# Minibinder variants against a peptidase C39-like protein

A histidine followed by two glycines marks the loop-rich binding site on the target, a peptidase C39-like domain-containing protein from Eubacteriales. All structures and outcomes here are computed predictions, untested by experiment.

Target sequence: MKYINQLLYEDVPYPTDVKNPDSPMLKGSIKRAGCGLCCLCMVVDRLTTQSLPLEECRDLAIEHKANLDPGTDLKVLSPVIAEKFGLKYRSTSDTQQMIRCLQNGGCAIANVGGDRDDGKYIGVFSHGGHYITVVSADEKELCILDPSLKEGKFDEEGRKGKVRVEGNFAYCDPQVLARDTDNRDPSYYLFTR

Starting 85-residue minibinder: KSKEEELEEVLKIAYETLRYFGASEEQAKEVVEAFKAYIIEKKLLVDALLTEEAVFKFMKREFRNKKKFKEVDKKWKASGRGKRR

Computed backbone of the complex, before any changes:
Amino acid sequence: MKYINQLLYEDVPYPTDVKNPDSPMLKGSIKRAGCGLCCLCMVVDRLTTQSLPLEECRDLAIEHKANLDPGTDLKVLSPVIAEKFGLKYRSTSDTQQMIRCLQNGGCAIANVGGDRDDGKYIGVFSHGGHYITVVSADEKELCILDPSLKEGKFDEEGRKGKVRVEGNFAYCDPQVLARDTDNRDPSYYLFTR
Amino acid sequence: KSKEEELEEVLKIAYETLRYFGASEEQAKEVVEAFKAYIIEKKLLVDALLTEEAVFKFMKREFRNKKKFKEVDKKWKASGRGKRR
């Protein structure tokens, strides 16, 4: 199973926020804005015998204007990728529907929302907006490919004990992810064969 | 990069972002100094990919009662940032 880490792509251009002509994000890279691209490439690798190269995914995002706001607009890009690779696609904010999708051999991208504005919650997978790929679920844990995985990421005070890392995989209780996505709509982008 | 170099990069991006949205040099320095202290106190792993959103969420939370930052927040919202995706 392929793992793609956005942090390795500081030198690969990916302008986002392009509707704002003076935005600092116009000079951005896949490192800075490419979490959605990485996740889509991992979904295609998980669910098909085909490959979606990361720079091709970046080019599709630009072509289809998924880069108008900061980061990647998966409401726009997900159906494009699904059609290109023969996948069924839908979105939901219901964590149980996401789990059922995984248990039936699908794959998901979670739209985590970061720190909450009231200061009472520290985002588990990011302090701001981020995307992660959810590849399977068993009776206790979700299995996740996080494109910004880095040594010590889950050792922060607000994150301790919530995520277990083994190699390139992160594992957490579904309730952890349900809480981390509850300020997003949709919370999950779902893909099936 | 060292941890110190990575933090410096984060703070530089935070400063540039605040200035882009209309903060004066003084306003941007004030928020960035507080943001640095917050990162250190909470032992956060904030990197360049998330600095723009993180610093604005921090400013909105910690400076919400200071009138002089309301115009910066207004420009941020007007750009389409902060909306659910």
């Amino acid at each position: 199973m392929k793992y793609i880490n956005q942090l390795l792509y500081e030198d690969v251009p990916y302008p986002t926020d392009v509707k704002n002509p003076d935005s600092p994000m116009l000079k951005g890279s896949i490192k800075r804005a490419g979490c959605g691209l990485c996740c889509l490439c991992m979904v295609v690798d998980r669910l098909t015998t085909q490959s979606l190269p990361l720079e091709e995914c970046r080019d599709l995002a630009i072509e289809h204007k998924a880069n108008l706001d900061p980061g990647t607009d998966l409401k726009v890009l997900s159906p494009v990728i699904a059609e290109k690779f023969g996948l069924k696609y839908r979105s939901t904010s219901d964590t149980q529907q996401m789990i059922r999708c995984l248990q039936n051999g699908g794959c998901a991208i979670a739209n985590v929302g970061g720190d909450r504005d009231d200061g009472k919650y520290i985002g588990v997978f990011s302090h701001g907006g981020h995307y992660i790929t959810v590849v399977s679920a068993d009776e206790k844990e979700l299995c996740i490919l996080d494109p910004s995985l880095k040594e010590g990421k889950f050792d922060e005070e607000g994150r301790k004990g919530k995520v277990r890392v083994e190699g390139n995989f992160a594992y957490c209780d579904p309730q952890v992810l349900a809480r981390d996505t509850d300020n997003r709509d949709p919370s999950y982008y779902l893909f099936t064969r | 990069k060292s941890k110190e170099e990575e933090l410096e990069e984060v703070l530089k991006i935070a400063y540039e972002t605040l200035r882009y949205f209309g903060a004066s040099e003084e306003q941007a320095k004030e928020v960035v100094e507080a943001f640095k202290a917050y990162i250190i106190e909470k032992k956060l792993l904030v990197d360049a990919l998330l600095t723009e959103e993180a610093v604005f969420k921090f400013m909105k939370r910690e400076f919400r009662n200071k009138k002089k930052f309301k115009e910066v927040d207004k420009k941020w919202k007007a750009s389409g940032r902060g909306k659910r995706r």

The binder's third helix lies against that histidine, target His127, while its first helix and loops reach the surrounding, often charged, residues. Each variant mutates the best binder so far, called the incumbent, and is compared with it.

## 1. Lys3 and Ala48

Glutamate in place of Lys3, with aspartate in place of Ala48, is predicted to favor complex formation relative to the start. Position 3, in helix 1, has no steady target contact in either form. Loop residue Ala48 only grazes target Arg32, whereas aspartate meets target Ser126 and His127 and forms a salt bridge with Arg159, despite the nearby acidic Glu156. That bridge is a plausible cause, but neither mutation is tested alone. Both are carried forward.

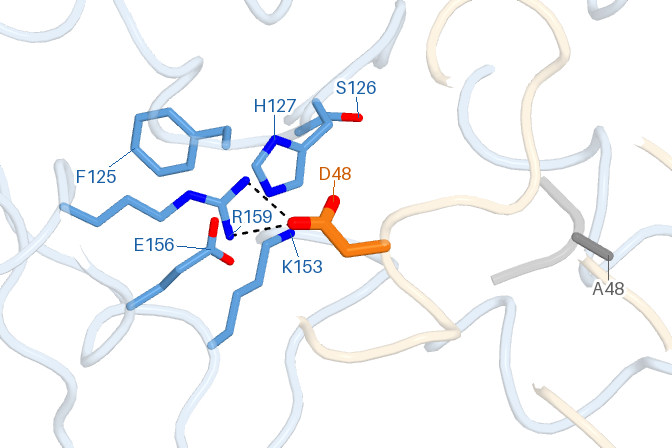
Aspartate (orange) in place of Ala48 (gray, overlaid on the new pose), with target Ser126, His127, Glu156 and Arg159 in blue. Throughout, dashed lines are the polar contacts of just the one model drawn; the description keeps to bonds found in a majority of the models.

## 2. Glu53

The form with glutamine in place of Glu53 performs on a par with the incumbent in the model and is not kept. In helix 3, it loses a hydrogen bond to the target's Gly129 backbone but stays against Gly128 and trades the Arg184 salt bridge for a hydrogen bond. A neutral polar link apparently suffices.

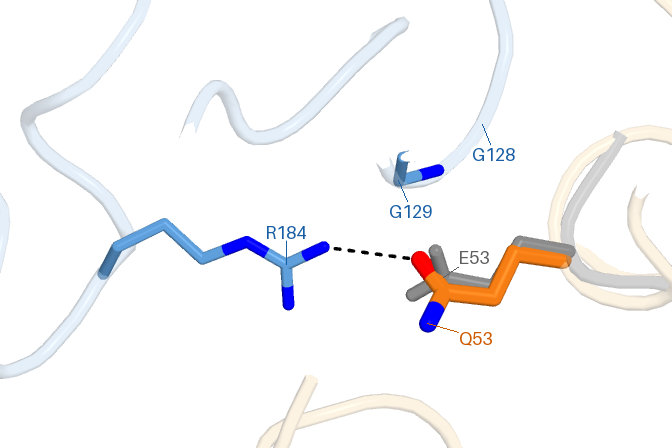
Glutamine in place of Glu53, with target Gly128, Gly129 and Arg184.

## 3. Ile13

With glutamate in place of Ile13, computed affinity is about level, so the incumbent stays. This helix 1 position still rests against target Arg32 and adds a salt bridge to it, without evident benefit.

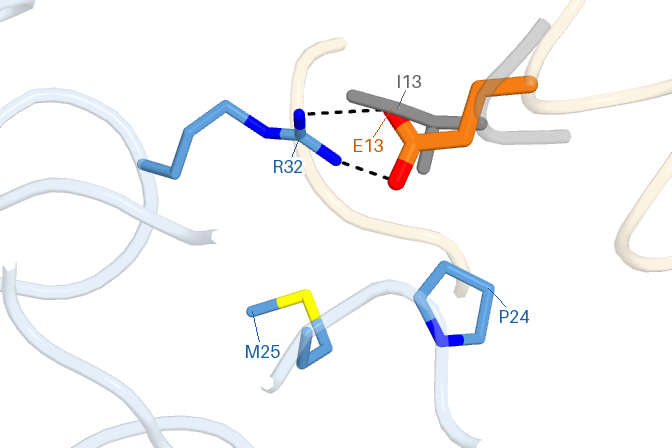
Glutamate in place of Ile13, with target Pro24, Met25 and Arg32.

## 4. Glu6 and Arg61

Phenylalanine in place of Glu6, with glutamate in place of Arg61, is predicted to strongly disfavor complex formation, and both are dropped. In the incumbent, Glu6 pairs with target Lys31 and Lys150, and Arg61 with target Asp115. The variant cannot be placed reliably. Lost charge pairing is a likely cause, though the mutations' effects cannot be separated.

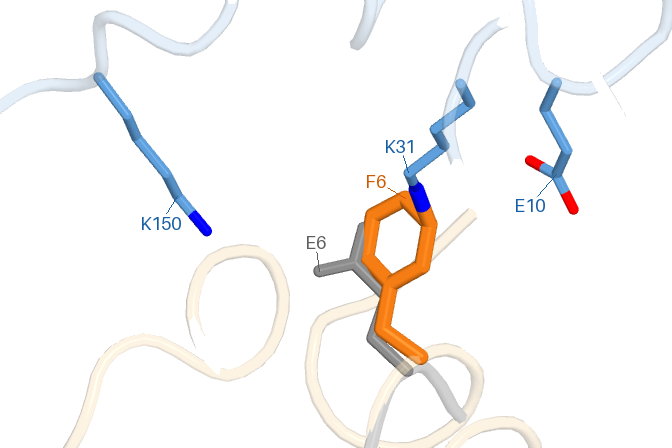
Phenylalanine in place of Glu6, with target Glu10, Lys31 and Lys150.

## 5. Arg84

The form with valine in place of Arg84 is modelled as matching the incumbent, which remains. Valine sits more closely against target Arg184 than this tail arginine does, while binder Glu6 loses its bridge to target Lys31.

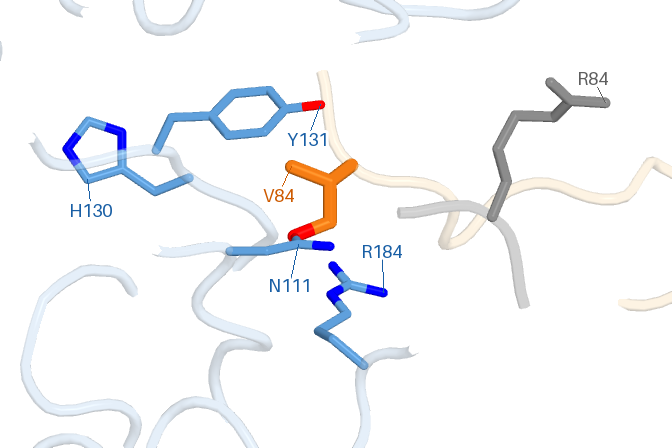
Valine in place of Arg84 (overlaid on the new pose), with target His130, Tyr131 and Arg184.

## 6. Ile13 and Leu50

With leucine in place of Ile13 and serine in place of Leu50, predicted affinity is about the same, and neither is kept. Leu13 preserves contact with target Arg32. The small serine leaves target Lys31 and Arg32 for Gly128, a shift tolerated in this pairing.

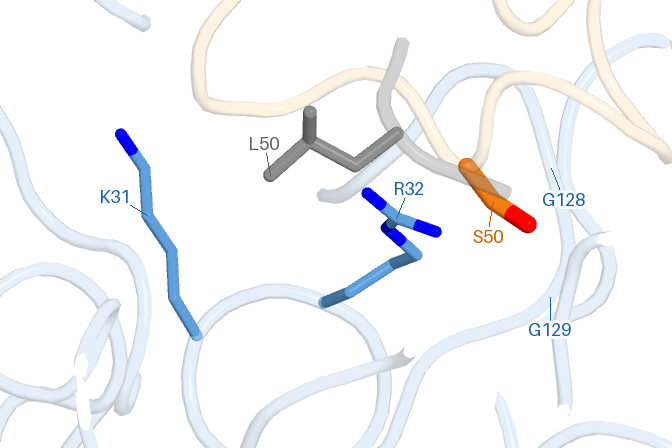
Serine in place of Leu50, with target Lys31, Arg32 and Gly128.

## 7. Asp48

Arginine in place of Asp48 seems, in the model, to disfavor complex formation severely and is rejected. No reliable binding arrangement emerges. Aspartate pairs with target Arg159, so reversing its charge probably turns attraction into repulsion.

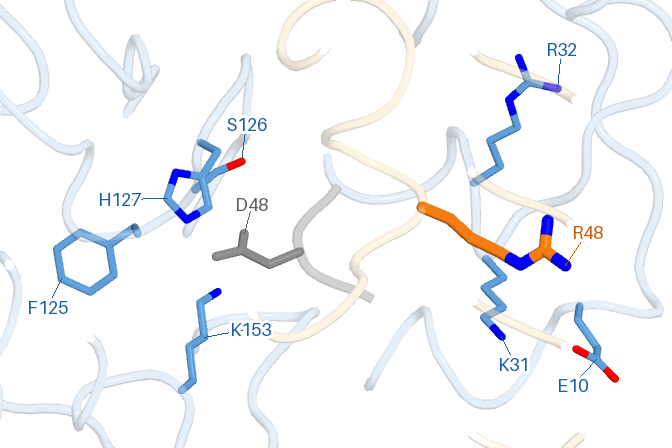
Arginine in place of Asp48, overlaid on the incumbent's pose, with target Phe125, Ser126, His127 and Lys153.

## 8. Lys60

The form with methionine in place of Lys60 is predicted to perform like the incumbent and is set aside. Methionine still touches target Asp117 but cannot form the salt bridge. Binder Lys77 takes up that pairing, which may compensate.

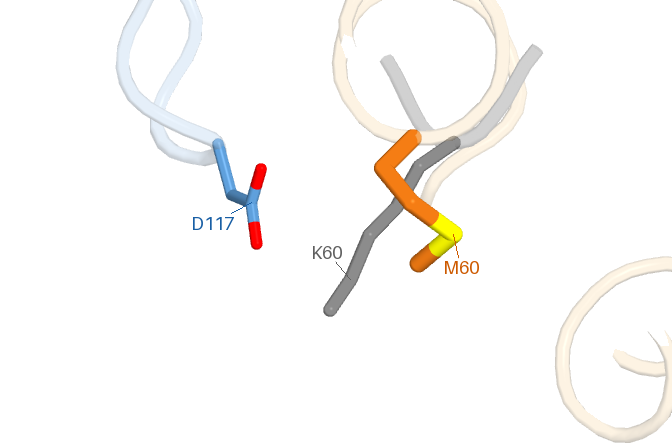
Methionine in place of Lys60, with target Asp117.

## 9. Ile13 and Lys57

With glutamate in place of Ile13 and leucine in place of Lys57, affinity in silico is on par, and the incumbent stands. Glu13 again bridges to target Arg32. Leucine stays against target Asp115 but gives up lysine's hydrogen bonds to the Gly113 and Asp115 backbones, which appear dispensable in this combination.

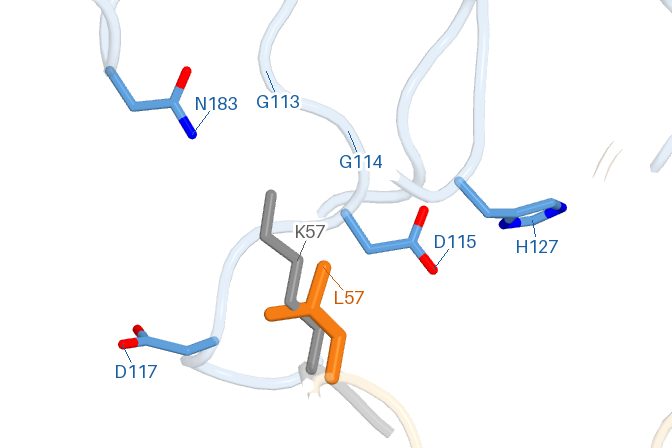
Leucine in place of Lys57, with target Gly113, Gly114 and Asp115.

## 10. Arg81

Isoleucine in place of Arg81 leaves predicted complex formation essentially unaffected and is not adopted. Contact with target Pro70 survives, but the Asp17 salt bridge goes. Binder Arg85 gains hydrogen bonds to the target backbone at Arg32 and Gly129, possibly offsetting the loss.

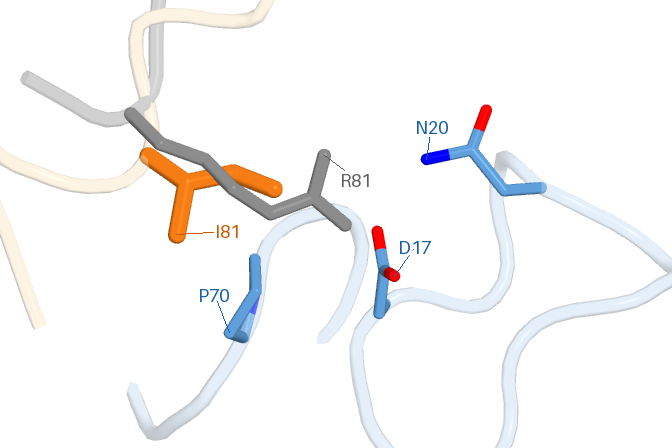
Isoleucine in place of Arg81, with target Asp17, Asn20 and Pro70.

## 11. Val55

The form with glutamine in place of Val55 performs better in the model and becomes the incumbent. Neither side chain steadily contacts the target. Along helix 3, however, binder Ala54 and Phe58 now meet target His127, and binder Arg61 reaches target Ile122, while some other contacts lapse. The effect may be indirect, through the seating of the helix.

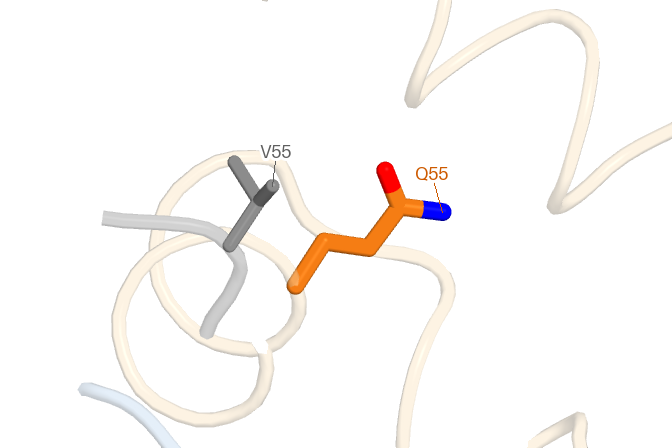
Glutamine in place of Val55, with no target residue close enough to show.

## 12. Glu53

With leucine in place of Glu53, computed affinity declines sharply, and the incumbent stays. Leucine still lies against target Gly128 but cannot hydrogen-bond to Gly129 or pair with Arg184. Since glutamine is tolerated in variant 2, the likely problem is the loss of all polar bonding here, more than the loss of charge.

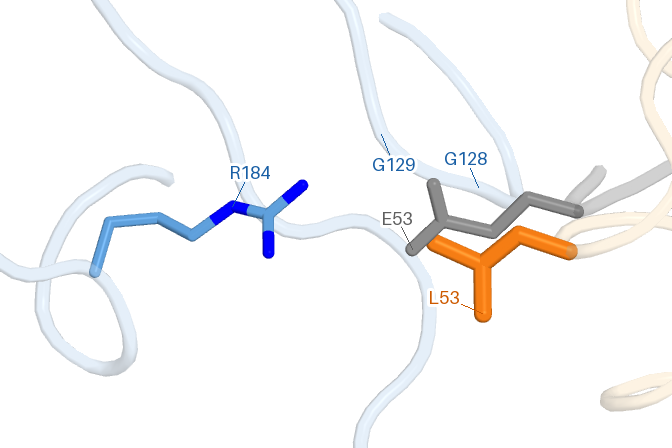
Leucine in place of Glu53, with target Gly128, Gly129 and Arg184.

## 13. Glu62

Valine in place of Glu62 is predicted to favor complex formation and is carried forward. This helix 3 position has no lasting target contact before or after. Binder Leu44 and Asp48 regain contact with target Glu156 and Ser126, respectively, and binder Leu45 leaves target Lys153. These shifts do not clearly explain the gain.

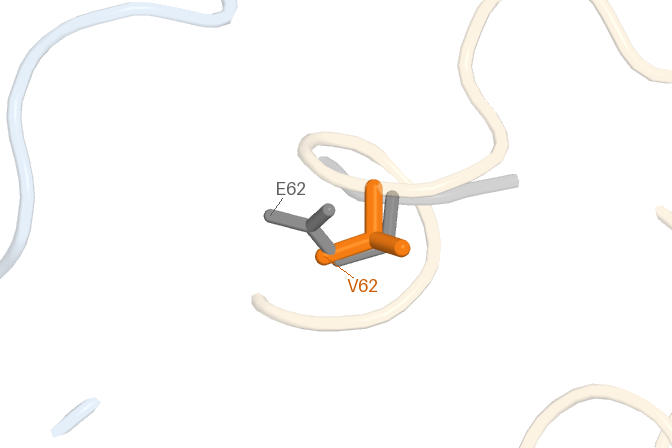
Valine in place of Glu62, with no target residue near enough to draw.

## 14. Glu53

The form with histidine in place of Glu53 performs far worse than the incumbent in the model and is discarded. Histidine only brushes target Gly128 and Gly129 and makes no link to Arg184. Binder Tyr20 also loses target Ser23 and Pro24. Polarity alone seems insufficient without the flexible reach of glutamate or glutamine.

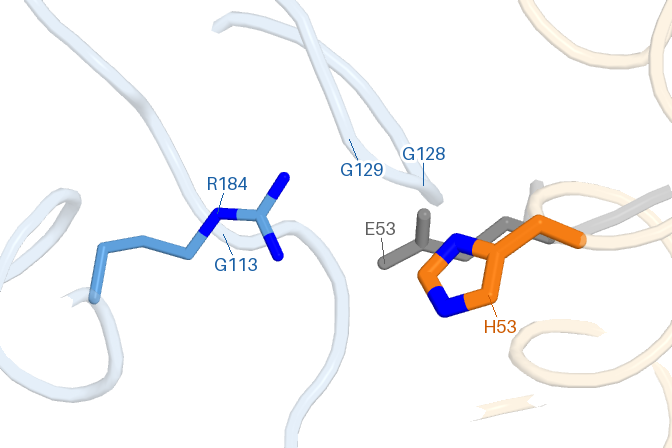
Histidine in place of Glu53, with target Gly128, Gly129 and Arg184.

## 15. Arg61

With lysine in place of Arg61, predicted affinity falls steeply, so arginine stays. Lysine retains the salt bridge to target Asp115 but loses the packing against Asp115, Gly119 and Ile122. Arginine's broad, flat guanidinium group probably supplies a fit that charge alone cannot.

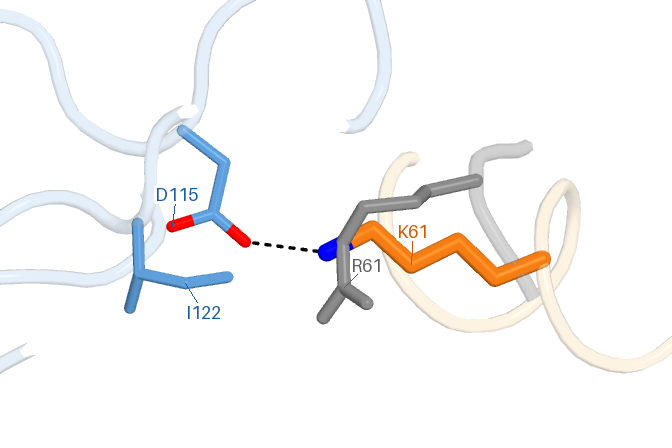
Lysine in place of Arg61 (overlaid on the new pose), with target Asp115 and Ile122.

## 16. Lys1

Methionine in place of Lys1 seems to leave modelled complex formation unchanged and is not retained. The salt bridge to target Glu10 gives way to glancing contact with Glu10 and Lys31. Chain ends are often mobile, which may make this bridge cheap to lose.

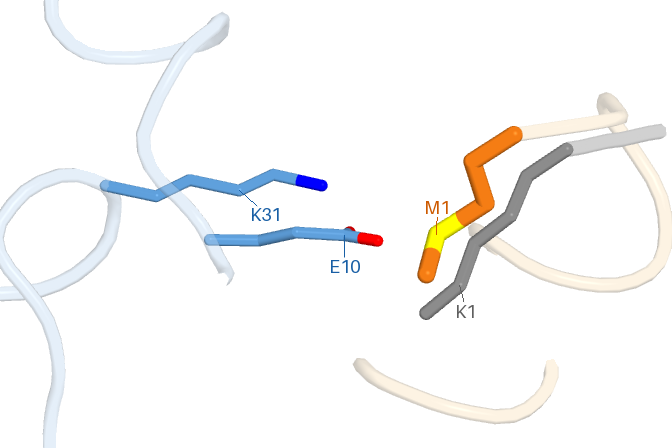
Methionine in place of Lys1, with target Glu10 and Lys31.

## 17. Asp48

The form with tryptophan in place of Asp48 is predicted to perform far worse than the incumbent and is dropped. Tryptophan lies against target His127 and hydrogen-bonds to Glu156, but loses the Ser126 contact and Arg159 salt bridge. Together with the alanine and arginine forms, this suggests a preference for a small acid.

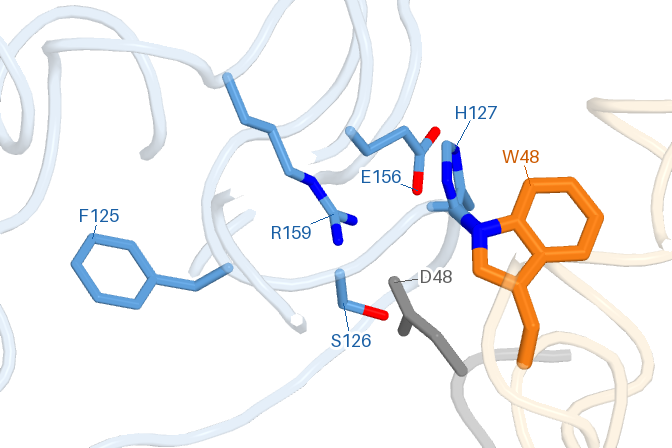
Tryptophan in place of Asp48, with target Ser126, His127, Glu156 and Arg159.

## 18. Leu50

With glutamate in place of Leu50, computed affinity drops far below that of the incumbent, which is kept. Glutamate adds a salt bridge to target Lys31, but the backbone hydrogen bond from position 50 to target Arg32 disappears, as does binder Glu9's bridge to Lys31. Serine also lacks that hydrogen bond and is tolerated in variant 6, so the added charge is the likelier cause.

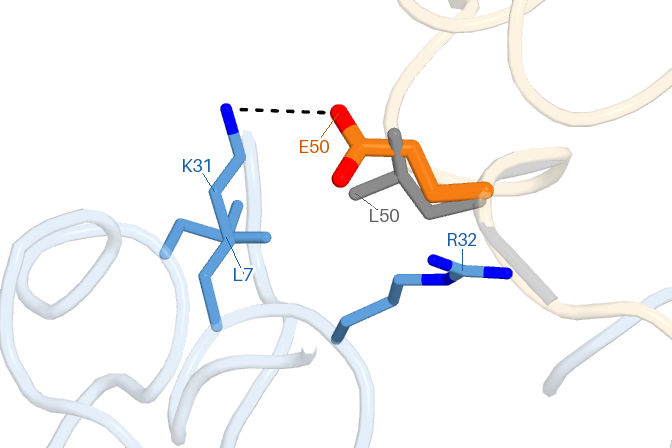
Glutamate in place of Leu50, with target Leu7, Lys31 and Arg32.

## The best design and what the target favors

The best design is variant 13, predicted to be far better than the start. It carries glutamate in place of Lys3, aspartate in place of Ala48, glutamine in place of Val55 and valine in place of Glu62.

Final sequence: KSEEEELEEVLKIAYETLRYFGASEEQAKEVVEAFKAYIIEKKLLVDDLLTEEAQFKFMKRVFRNKKKFKEVDKKWKASGRGKRR

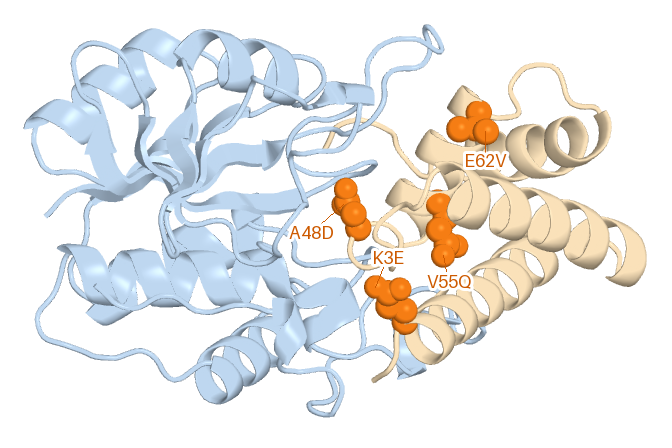
The final complex, with the target pale blue, the binder pale orange and side chains that differ from the start as orange spheres.

The predictions favor three binder anchors. Position 48 suits a small acid that pairs with target Arg159. Position 53 suits glutamate or glutamine, lying against target Gly128 and bonding to Arg184. Position 61 suits arginine, which both pairs with target Asp115 and fits against Gly119 and Ile122. Away from direct contact, binder Gln55 and Val62 are also favored.

Binder positions 1, 13, 57, 60, 81 and 84 tolerate the mutations tried, some only tested in pairs, and a salt bridge gained or lost there matters little. The predictions argue against arginine or tryptophan at 48, leucine or histidine at 53, lysine at 61, glutamate at 50, and breaking the charge pairs at 6 and 61 together.